Scientist: The target is the DUF5067 domain-containing protein from Muribacter muris: MKLLKHIAAISLLVAFGAGNAYAETNTKKAENNKAVAAKKSTKSDQALKQFNKAFGIRLVGRSMTKDEAGNPVFVATYELENKSKQRIKAVHWIGGYSHNQQILFAQDFPLNFDPALKAKSKITVNINLPFDKIPEQARAVIADPNAEISVVNGAKRLEFSSKKVIEIK

The starting nanobody, numbered sequentially along its chain, is: QVQLVESGGGLVQPGGSLRLSCVDSRSIFSLLLMNWYRQAPGKERELVAALFNDGSTNYADSVKGRFTISRDNAKNTVYLQMRDLKPEDTAVYYCNLFDFRGKEYSPWGQGTQVTVSS

Backbone model:
């Protein structure tokens, strides 16, 4: 259900700006909101730098397969890299799958590593997404092996075995 | 909810320059894909420029080499620097973003008018 909203937004010009009366707000409120947002953005930038220094996410392949009932399944193949000196217990990112400079849909990828992903190591993972969870309007493009599909990854959380957490809020 | 406010439009002569701004008071830019669109009278809204979260960019052919998208994460602001403006650049310009947390595009704002005429 959540993915269907993304396809409607990805279809572009039907995006809807209800209640965009942002101007004429209280000046004090606007200044406070700006200051709070700027402070959060600075912390998030630092967390993102820490995440990227510690962890690599690269889409290295995609394919289509079928489940046992013959239903189509989209397969995203990722190379994941622990670039840090610590073991990594869990990672969470969001993959935004784009075609022609537009995200067709996006998916959360929360992964736990058991055993924890060793320092300075790589693994390759296949992530299966049933095709019926892909928004309908994206399905033809995703199923076309010749379509140019790229991914934009949004880092969300990285958890080390030491219980240290890097979180992009 | 993401709330975007566009500004910086105006009347300019052909060959002139403008810098558009888009401010997001509620979102954290490191989780955003940012776009500028424009809509001329009687035409469909078209993508002008995109800035991806890894810093890479893409531009419509009609503006390549003349427009530059950028961002300042400390100010939660995305910019569109427009140079060598032409009458065909006349349009309302909108910023729009994809919020990875909500996995959706932002609602459209009111935009900012750019008019290029002598």
């Amino acid at each position: 259900m959540k993915l269907l909203k993304h396809i409607a937004a990805i279809s572009l010009l039907v995006a809807f700006g209800a209640g965009n009366a942002y101007a004429e707000t209280n000046t004090k409120k606007a200044e406070n909101n700006k200051a709070v947002a700027a402070k959060k953005s600075t912390k998030s930038d630092q967390a993102l730098k820490q995440f990227n220094k510690a962890f690599g996410i690269r889409l290295v392949g995609r394919s289509m397969t079928k489940d046992e009932a013959g239903n189509p399944v989209f397969v995203a193949t990722y190379e994941l890299e622990n670039k840090s000196k610590q073991r990594i217990k869990a990672v969470h990112w969001i993959g935004g799958y784009s075609h022609n400079q537009q995200i067709l849909f996006a998916q959360d990828f929360p992964l736990n590593f058991d055993p924890a992903l060793k320092a300075k190591s790589k693994i390759t993972v296949n992530i299966n997404l049933p095709f019926d969870k892909i928004p309908e309007q994206a399905r033809a493009v995703i199923a076309d092996p010749n379509a140019e599909i790229s991914v934009v990854n949004g880092a969300k959380r990285l958890e080390f075995s030491s219980k240290k957490v890097i979180e992009i809020k | 909810q993401v709330q975007l406010v566009e500004s910086g439009g105006g009347l300019v002569q052909p060959g002139g320059s403008l810098r558009l701004s888009c401010v997001d008071s509620r979102s954290i830019f490191s989780l955003l894909l940012m776009n500028w669109y424009r809509q001329a009278p009687g035409k469909e809204r078209e993508l002008v420029a995109a800035l991806f979260n890894d810093g890479s960019t893409n531009y419509a052919d009609s503006v390549k080499g003349r427009f530059t998208i950028s961002r300042d994460n400390a100010k939660n602001t995305v910019y569109l620097q427009m140079r060598d403006l032409k009458p065909e650049d006349t349009a309302v310009y909108y910023c729009n973003l994809f919020d990875f947390r909500g996995k959706e595009y932002s609602p459209w704002g009111q935009g900012t008018q750019v008019t290029v005429s002598s």

Colleague: Every structure and binding outcome here is predicted, and none is measured.

Scientist: Do the binder changes S30L, N53Y and P107L weaken the modelled interaction?

Colleague: Yes, the predicted interaction is far weaker. In CDR2, N53 hydrogen-bonds to the backbone of target N153, while S30 in CDR1 only grazes the target and P107 in CDR3 has no steady contact. The mutant has no reliable pose, and I can't single out a cause.

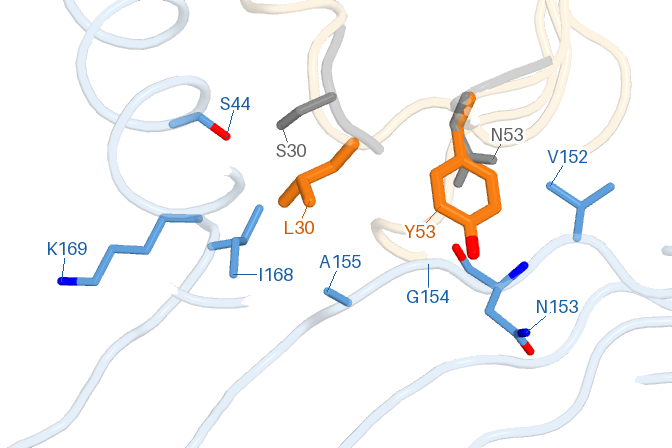
N53Y and S30L overlaid on the earlier pose near target N153 and S44, with old side chains gray, new ones orange and target residues blue. Here and below, any dashes link polar atoms that lie close in one sampled model; the description keeps to bonds found in a majority of the models.

Scientist: Is S30L alone predicted to bind weaker than the starting design, or stronger?

Colleague: Weaker, most likely. Serine brushes target S44, D45, L48 and I168, and with leucine the pose becomes uncertain. Perhaps this partly polar spot doesn't suit a larger, greasy side chain.

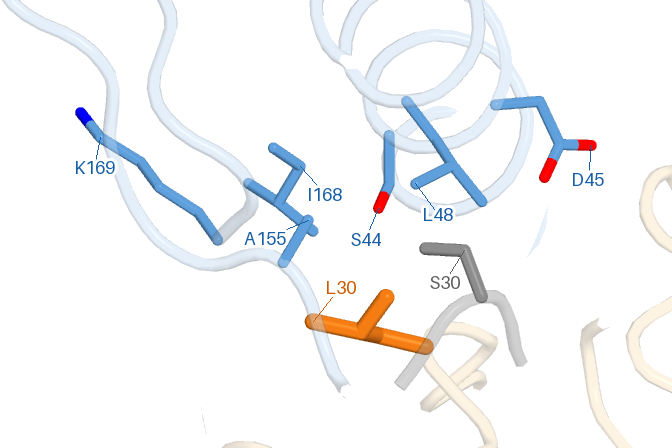
S30L overlaid on the earlier pose near target S44, D45 and L48.

Scientist: Should I prioritize F98L?

Colleague: No, predicted binding falls sharply. F98 in CDR3 rests against target I103 and A106, and the leucine mutant finds no convincing pose. Leucine is hydrophobic too, so the ring's size and flat shape probably matter.

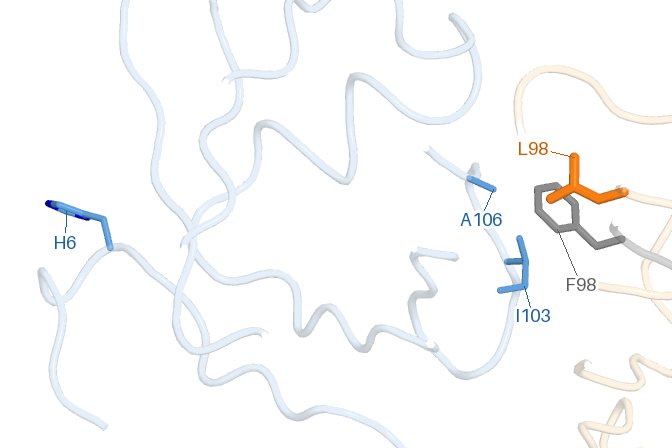
F98L beside target I103 and A106.

Scientist: Do N53P and T57I, both in CDR2, weaken the modelled interaction?

Colleague: No, it is predicted to tighten, and this becomes the running best. In a different pose, position 53 trades its hydrogen bond to target N153 for packing against V152. Neither residue at 57 makes steady contact. Proline may stiffen the loop while offering a nonpolar surface, though the two changes share the credit.

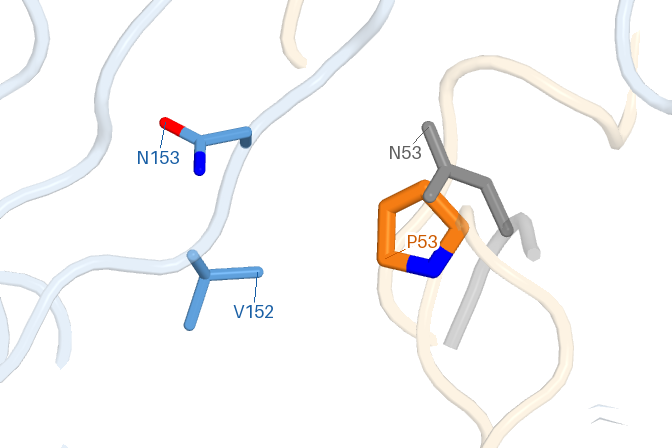
N53P near target V152 and N153, with the old binder overlaid on the new pose.

Scientist: Is S56L with F98Y expected to bind weaker than the running best, or stronger?

Colleague: Much weaker, most likely. S56 in CDR2 lies against target I7, and F98 against I103 and A106, but the mutant has no dependable pose. Tyrosine's hydroxyl may sit badly on that nonpolar patch, or the bulkier L56 may be responsible.

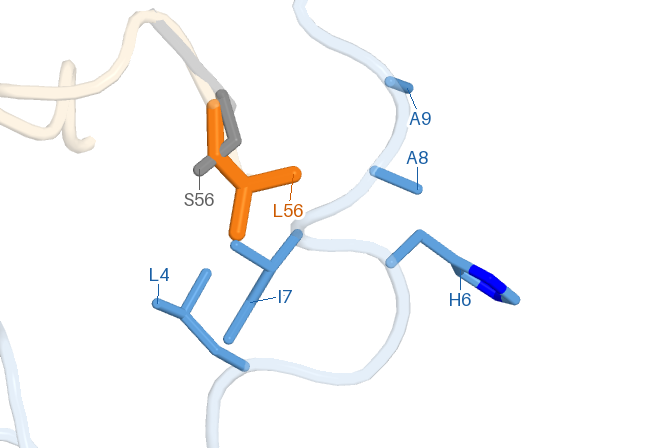
S56L overlaid on the earlier pose near target I7.

Scientist: Should I prioritize F29Y, S30T and G102R?

Colleague: Yes, predicted binding rises, so all three join the running best. In CDR1, position 29 goes from no steady contact to packing against target K169, and position 30 moves from target L48 to S44 and D45, polar neighbors that may suit threonine. Position 102 stays out of steady contact. As the pose shifts, binder R101 gains a hydrogen bond to target I168's backbone, and binder N73 loses one to target S41.

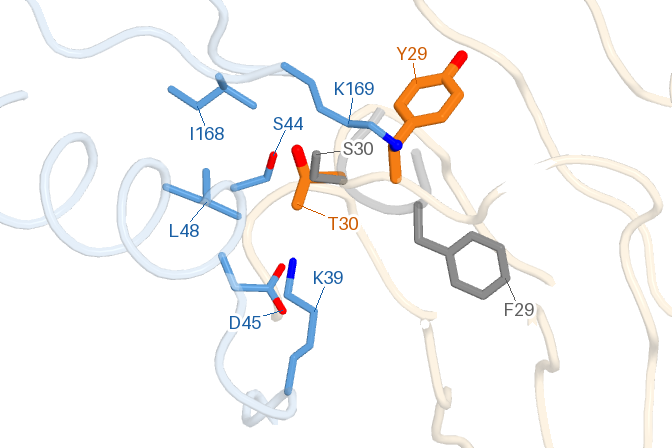
S30T and F29Y near target S44, D45 and K169, with the old binder overlaid on the new pose.

Scientist: Do Y29F and K103R weaken the computed interaction?

Colleague: Yes, in the prediction they do. Position 29 leaves target K169 and only skims S41. In CDR3, arginine keeps lysine's salt bridge to target D108 and contact with A106, loses Q107, and hydrogen-bonds to G17's backbone. Either change could account for the loss.

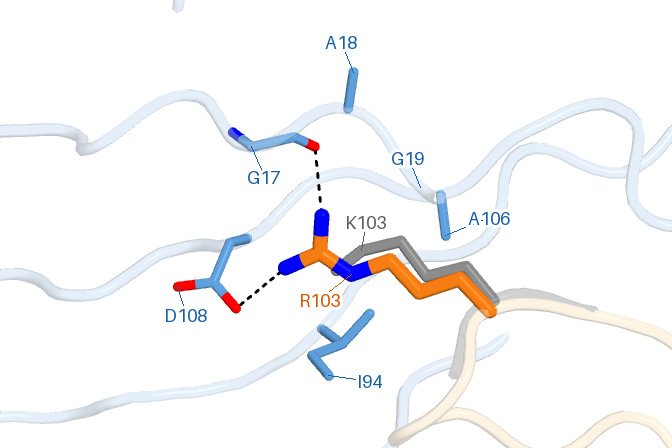
K103R near target G17, A106 and D108, with the old binder overlaid on the new pose.

Scientist: Is the mutant with L32I, F52L and N58K predicted to bind weaker than the running best, or stronger?

Colleague: Stronger, most likely, and all three are carried forward. In CDR2, leucine at 52 packs against target V152 as phenylalanine does, so a ring seems unnecessary there. Position 32 has no steady contact either way, 58 loses a faint touch on target L13, and binder T30 leaves target D45 as the pose shifts. These contacts don't explain the gain.

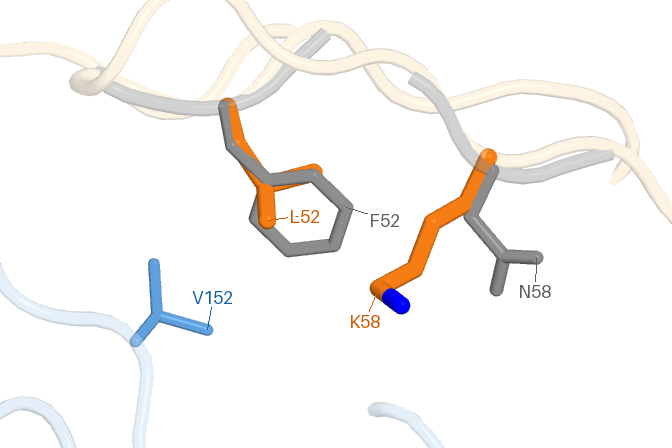
F52L and N58K with target V152, the old binder overlaid on the new pose.

Scientist: Should I prioritize S27R, T30V and L31I in CDR1?

Colleague: No, predicted binding falls. In the running best, T30 hydrogen-bonds to target K169's backbone, whereas valine, with no hydroxyl, lies against S44 and D45. Position 31 keeps target G154 but swaps K156 for A155 and I168, and 27 makes no steady contact. Binder R101 also loses its bond to target I168, so weaker anchoring to the target's C-terminus is a plausible cause.

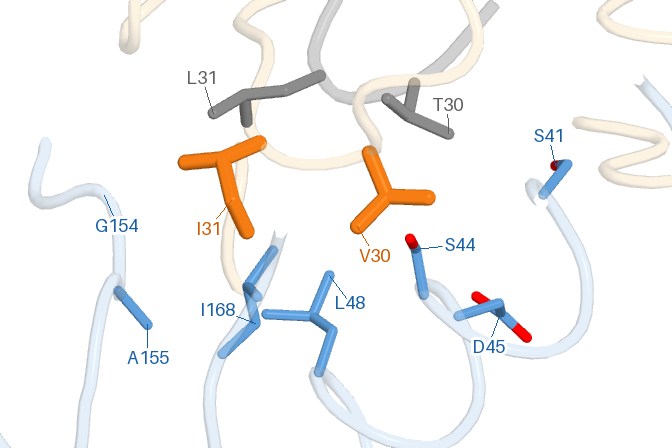
L31I and T30V near target G154, A155, S44 and D45.

Scientist: Do R26D, S27Q and R101H weaken the modelled interaction?

Colleague: No, the predicted interaction is essentially unaffected, and the running best stays. In CDR3, R101 hydrogen-bonds to the backbone of target I168 and K169, while histidine just rests against K169. In CDR1, position 26 remains out of steady contact and Q27 grazes target K40. Arginine's bonds may be dispensable, or the other changes may compensate.

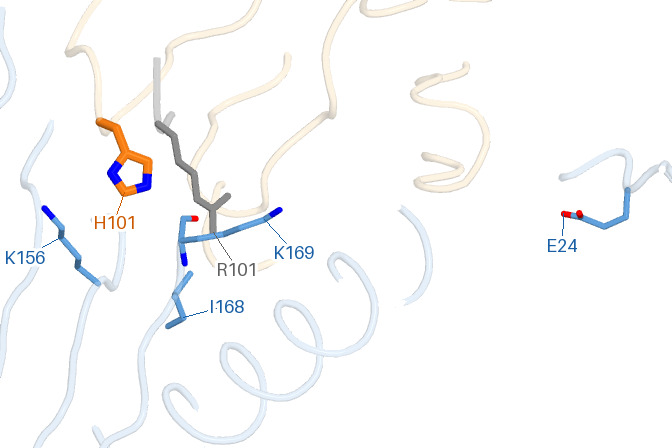
R101H beside target I168 and K169.

Scientist: Is D54G with F100L expected to bind weaker than the running best, or stronger?

Colleague: Far weaker, most likely. F100 in CDR3 spans target I94, I103 and V152, but leucine reaches only I94. In CDR2, D54's backbone hydrogen bond to target N52 gives way to a faint contact with L48. Binder L52, P53 and R101 lose contacts too. A smaller hydrophobic side chain and a floppier loop could both contribute.

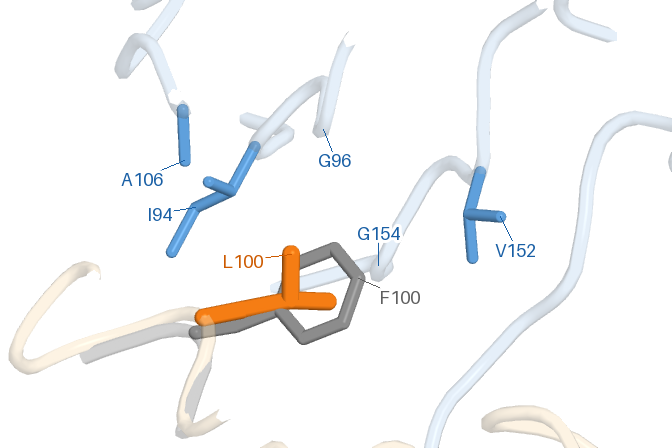
F100L near target I94 and V152, with the old binder overlaid on the new pose.

Scientist: Should I prioritize S27N, I28V and F98G?

Colleague: No, predicted binding drops steeply, with no trustworthy pose. S27 and I28 have no steady contacts to lose, whereas glycine removes the ring covering target I103 and A106. That makes F98G the likeliest cause, in line with F98L.

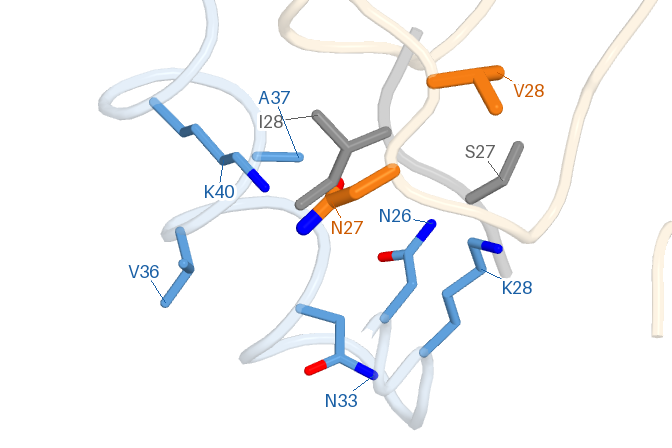
S27N and I28V overlaid on the earlier pose near target A37 and K40.

Scientist: Does K103R alone weaken the predicted interaction?

Colleague: Yes, the modelled interaction weakens. Both side chains touch target A106 and form a salt bridge with D108, and arginine even adds a hydrogen bond to A106's backbone. The contacts don't explain the loss, though the pose shifts, perhaps to accommodate arginine's broader tip.

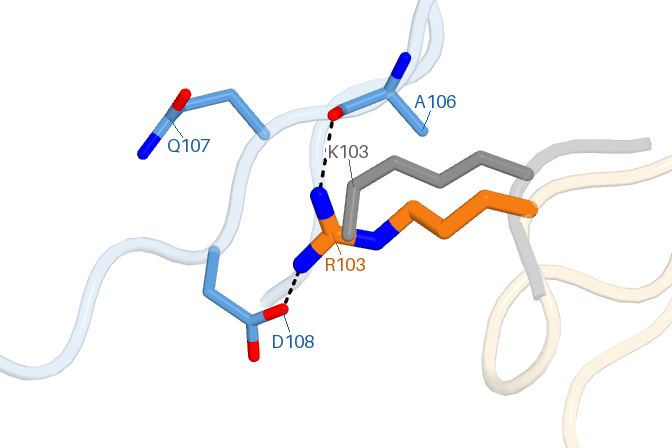
K103R near target A106 and D108, with the old binder overlaid on the new pose.

Scientist: Is T30R with P53G predicted to bind weaker than the running best, or stronger?

Colleague: Much weaker, most likely. Arginine only brushes target K169, where threonine makes a hydrogen bond. Glycine gives up proline's packing against target V152 and G154 and merely grazes L48. Binder L31 and R101 also lose contacts. Like charges near K169 and a looser CDR2 are both possible reasons.

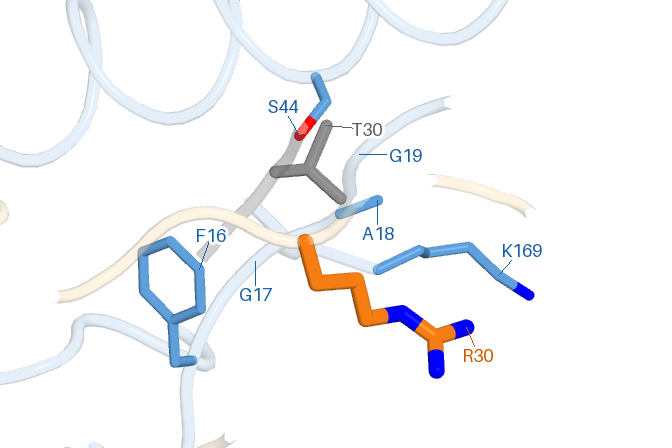
T30R near target S44 and K169.

Scientist: Should I prioritize M34L?

Colleague: Yes, predicted binding rises, making this the running best. Neither side chain at this CDR1 position touches the target steadily, but the pose shifts and binder T30 gains packing against target I168. Position 34 usually faces a nanobody's core, so leucine may help by repositioning the loop.

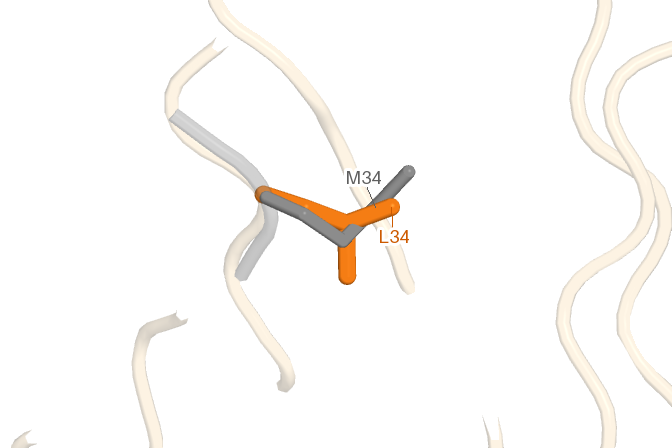
M34L, with the old binder overlaid on the new pose and no target residue close enough to draw.

Scientist: Do L33P, L51F and I57T weaken the modelled interaction?

Colleague: Yes, it is predicted to be far weaker, with no credible pose. L33 in CDR1 packs against target I103, while in CDR2, L51 has no steady contact and I57 skims target N20. Proline could distort the backbone and phenylalanine could crowd the binder's interior, but neither is isolated.

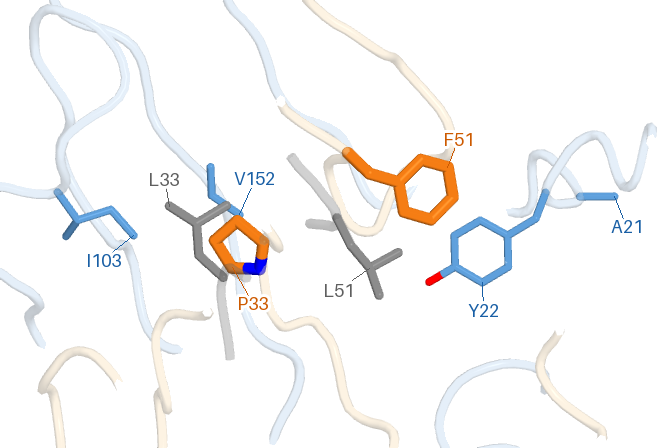
L33P and L51F near target I103 and V152.

Scientist: Which design is best overall?

Colleague: The M34L mutant, which also carries F29Y, S30T, L32I, F52L, N53P, T57I, N58K and G102R. It has a confident modelled interface and is predicted to bind far better than the start: QVQLVESGGGLVQPGGSLRLSCVDSRSIYTLILLNWYRQAPGKERELVAALLPDGSIKYADSVKGRFTISRDNAKNTVYLQMRDLKPEDTAVYYCNLFDFRRKEYSPWGQGTQVTVSS

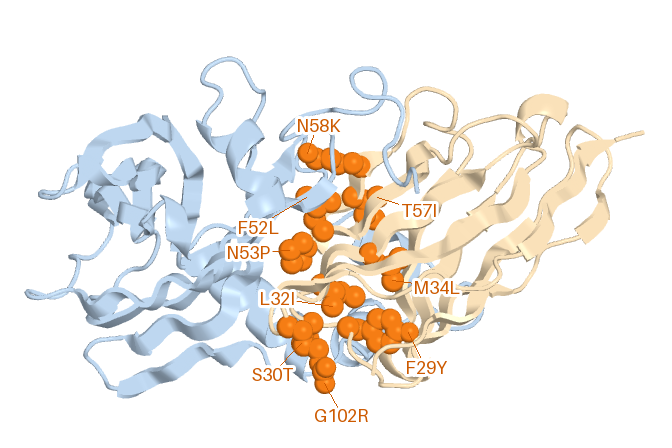
The final complex, with the target pale blue, the binder pale orange and side chains that differ from the start as orange spheres.

Scientist: So what does this target want from a binder?

Colleague: The predictions favor hydrophobic cover for target I94, I103, A106 and V152, from phenylalanines at binder 98 and 100, supported by L33, L52, P53 and Y105. Around that, they favor lysine at 103 for target D108, a small hydroxyl-bearing threonine at 30 for target K169's backbone, and leucine at 31 against target G154 and K156. Leucine at 34 seems to help indirectly. Binder framework residues R71 and N73 bond to target D45, and Y37 to target Q102, though no mutant tests them.

They disfavor replacing F98, leucine at 30 and arginine at 103. Less certainly, since these changes come in groups, they argue against shrinking F100, proline at 33, and glycine at 53 or 54.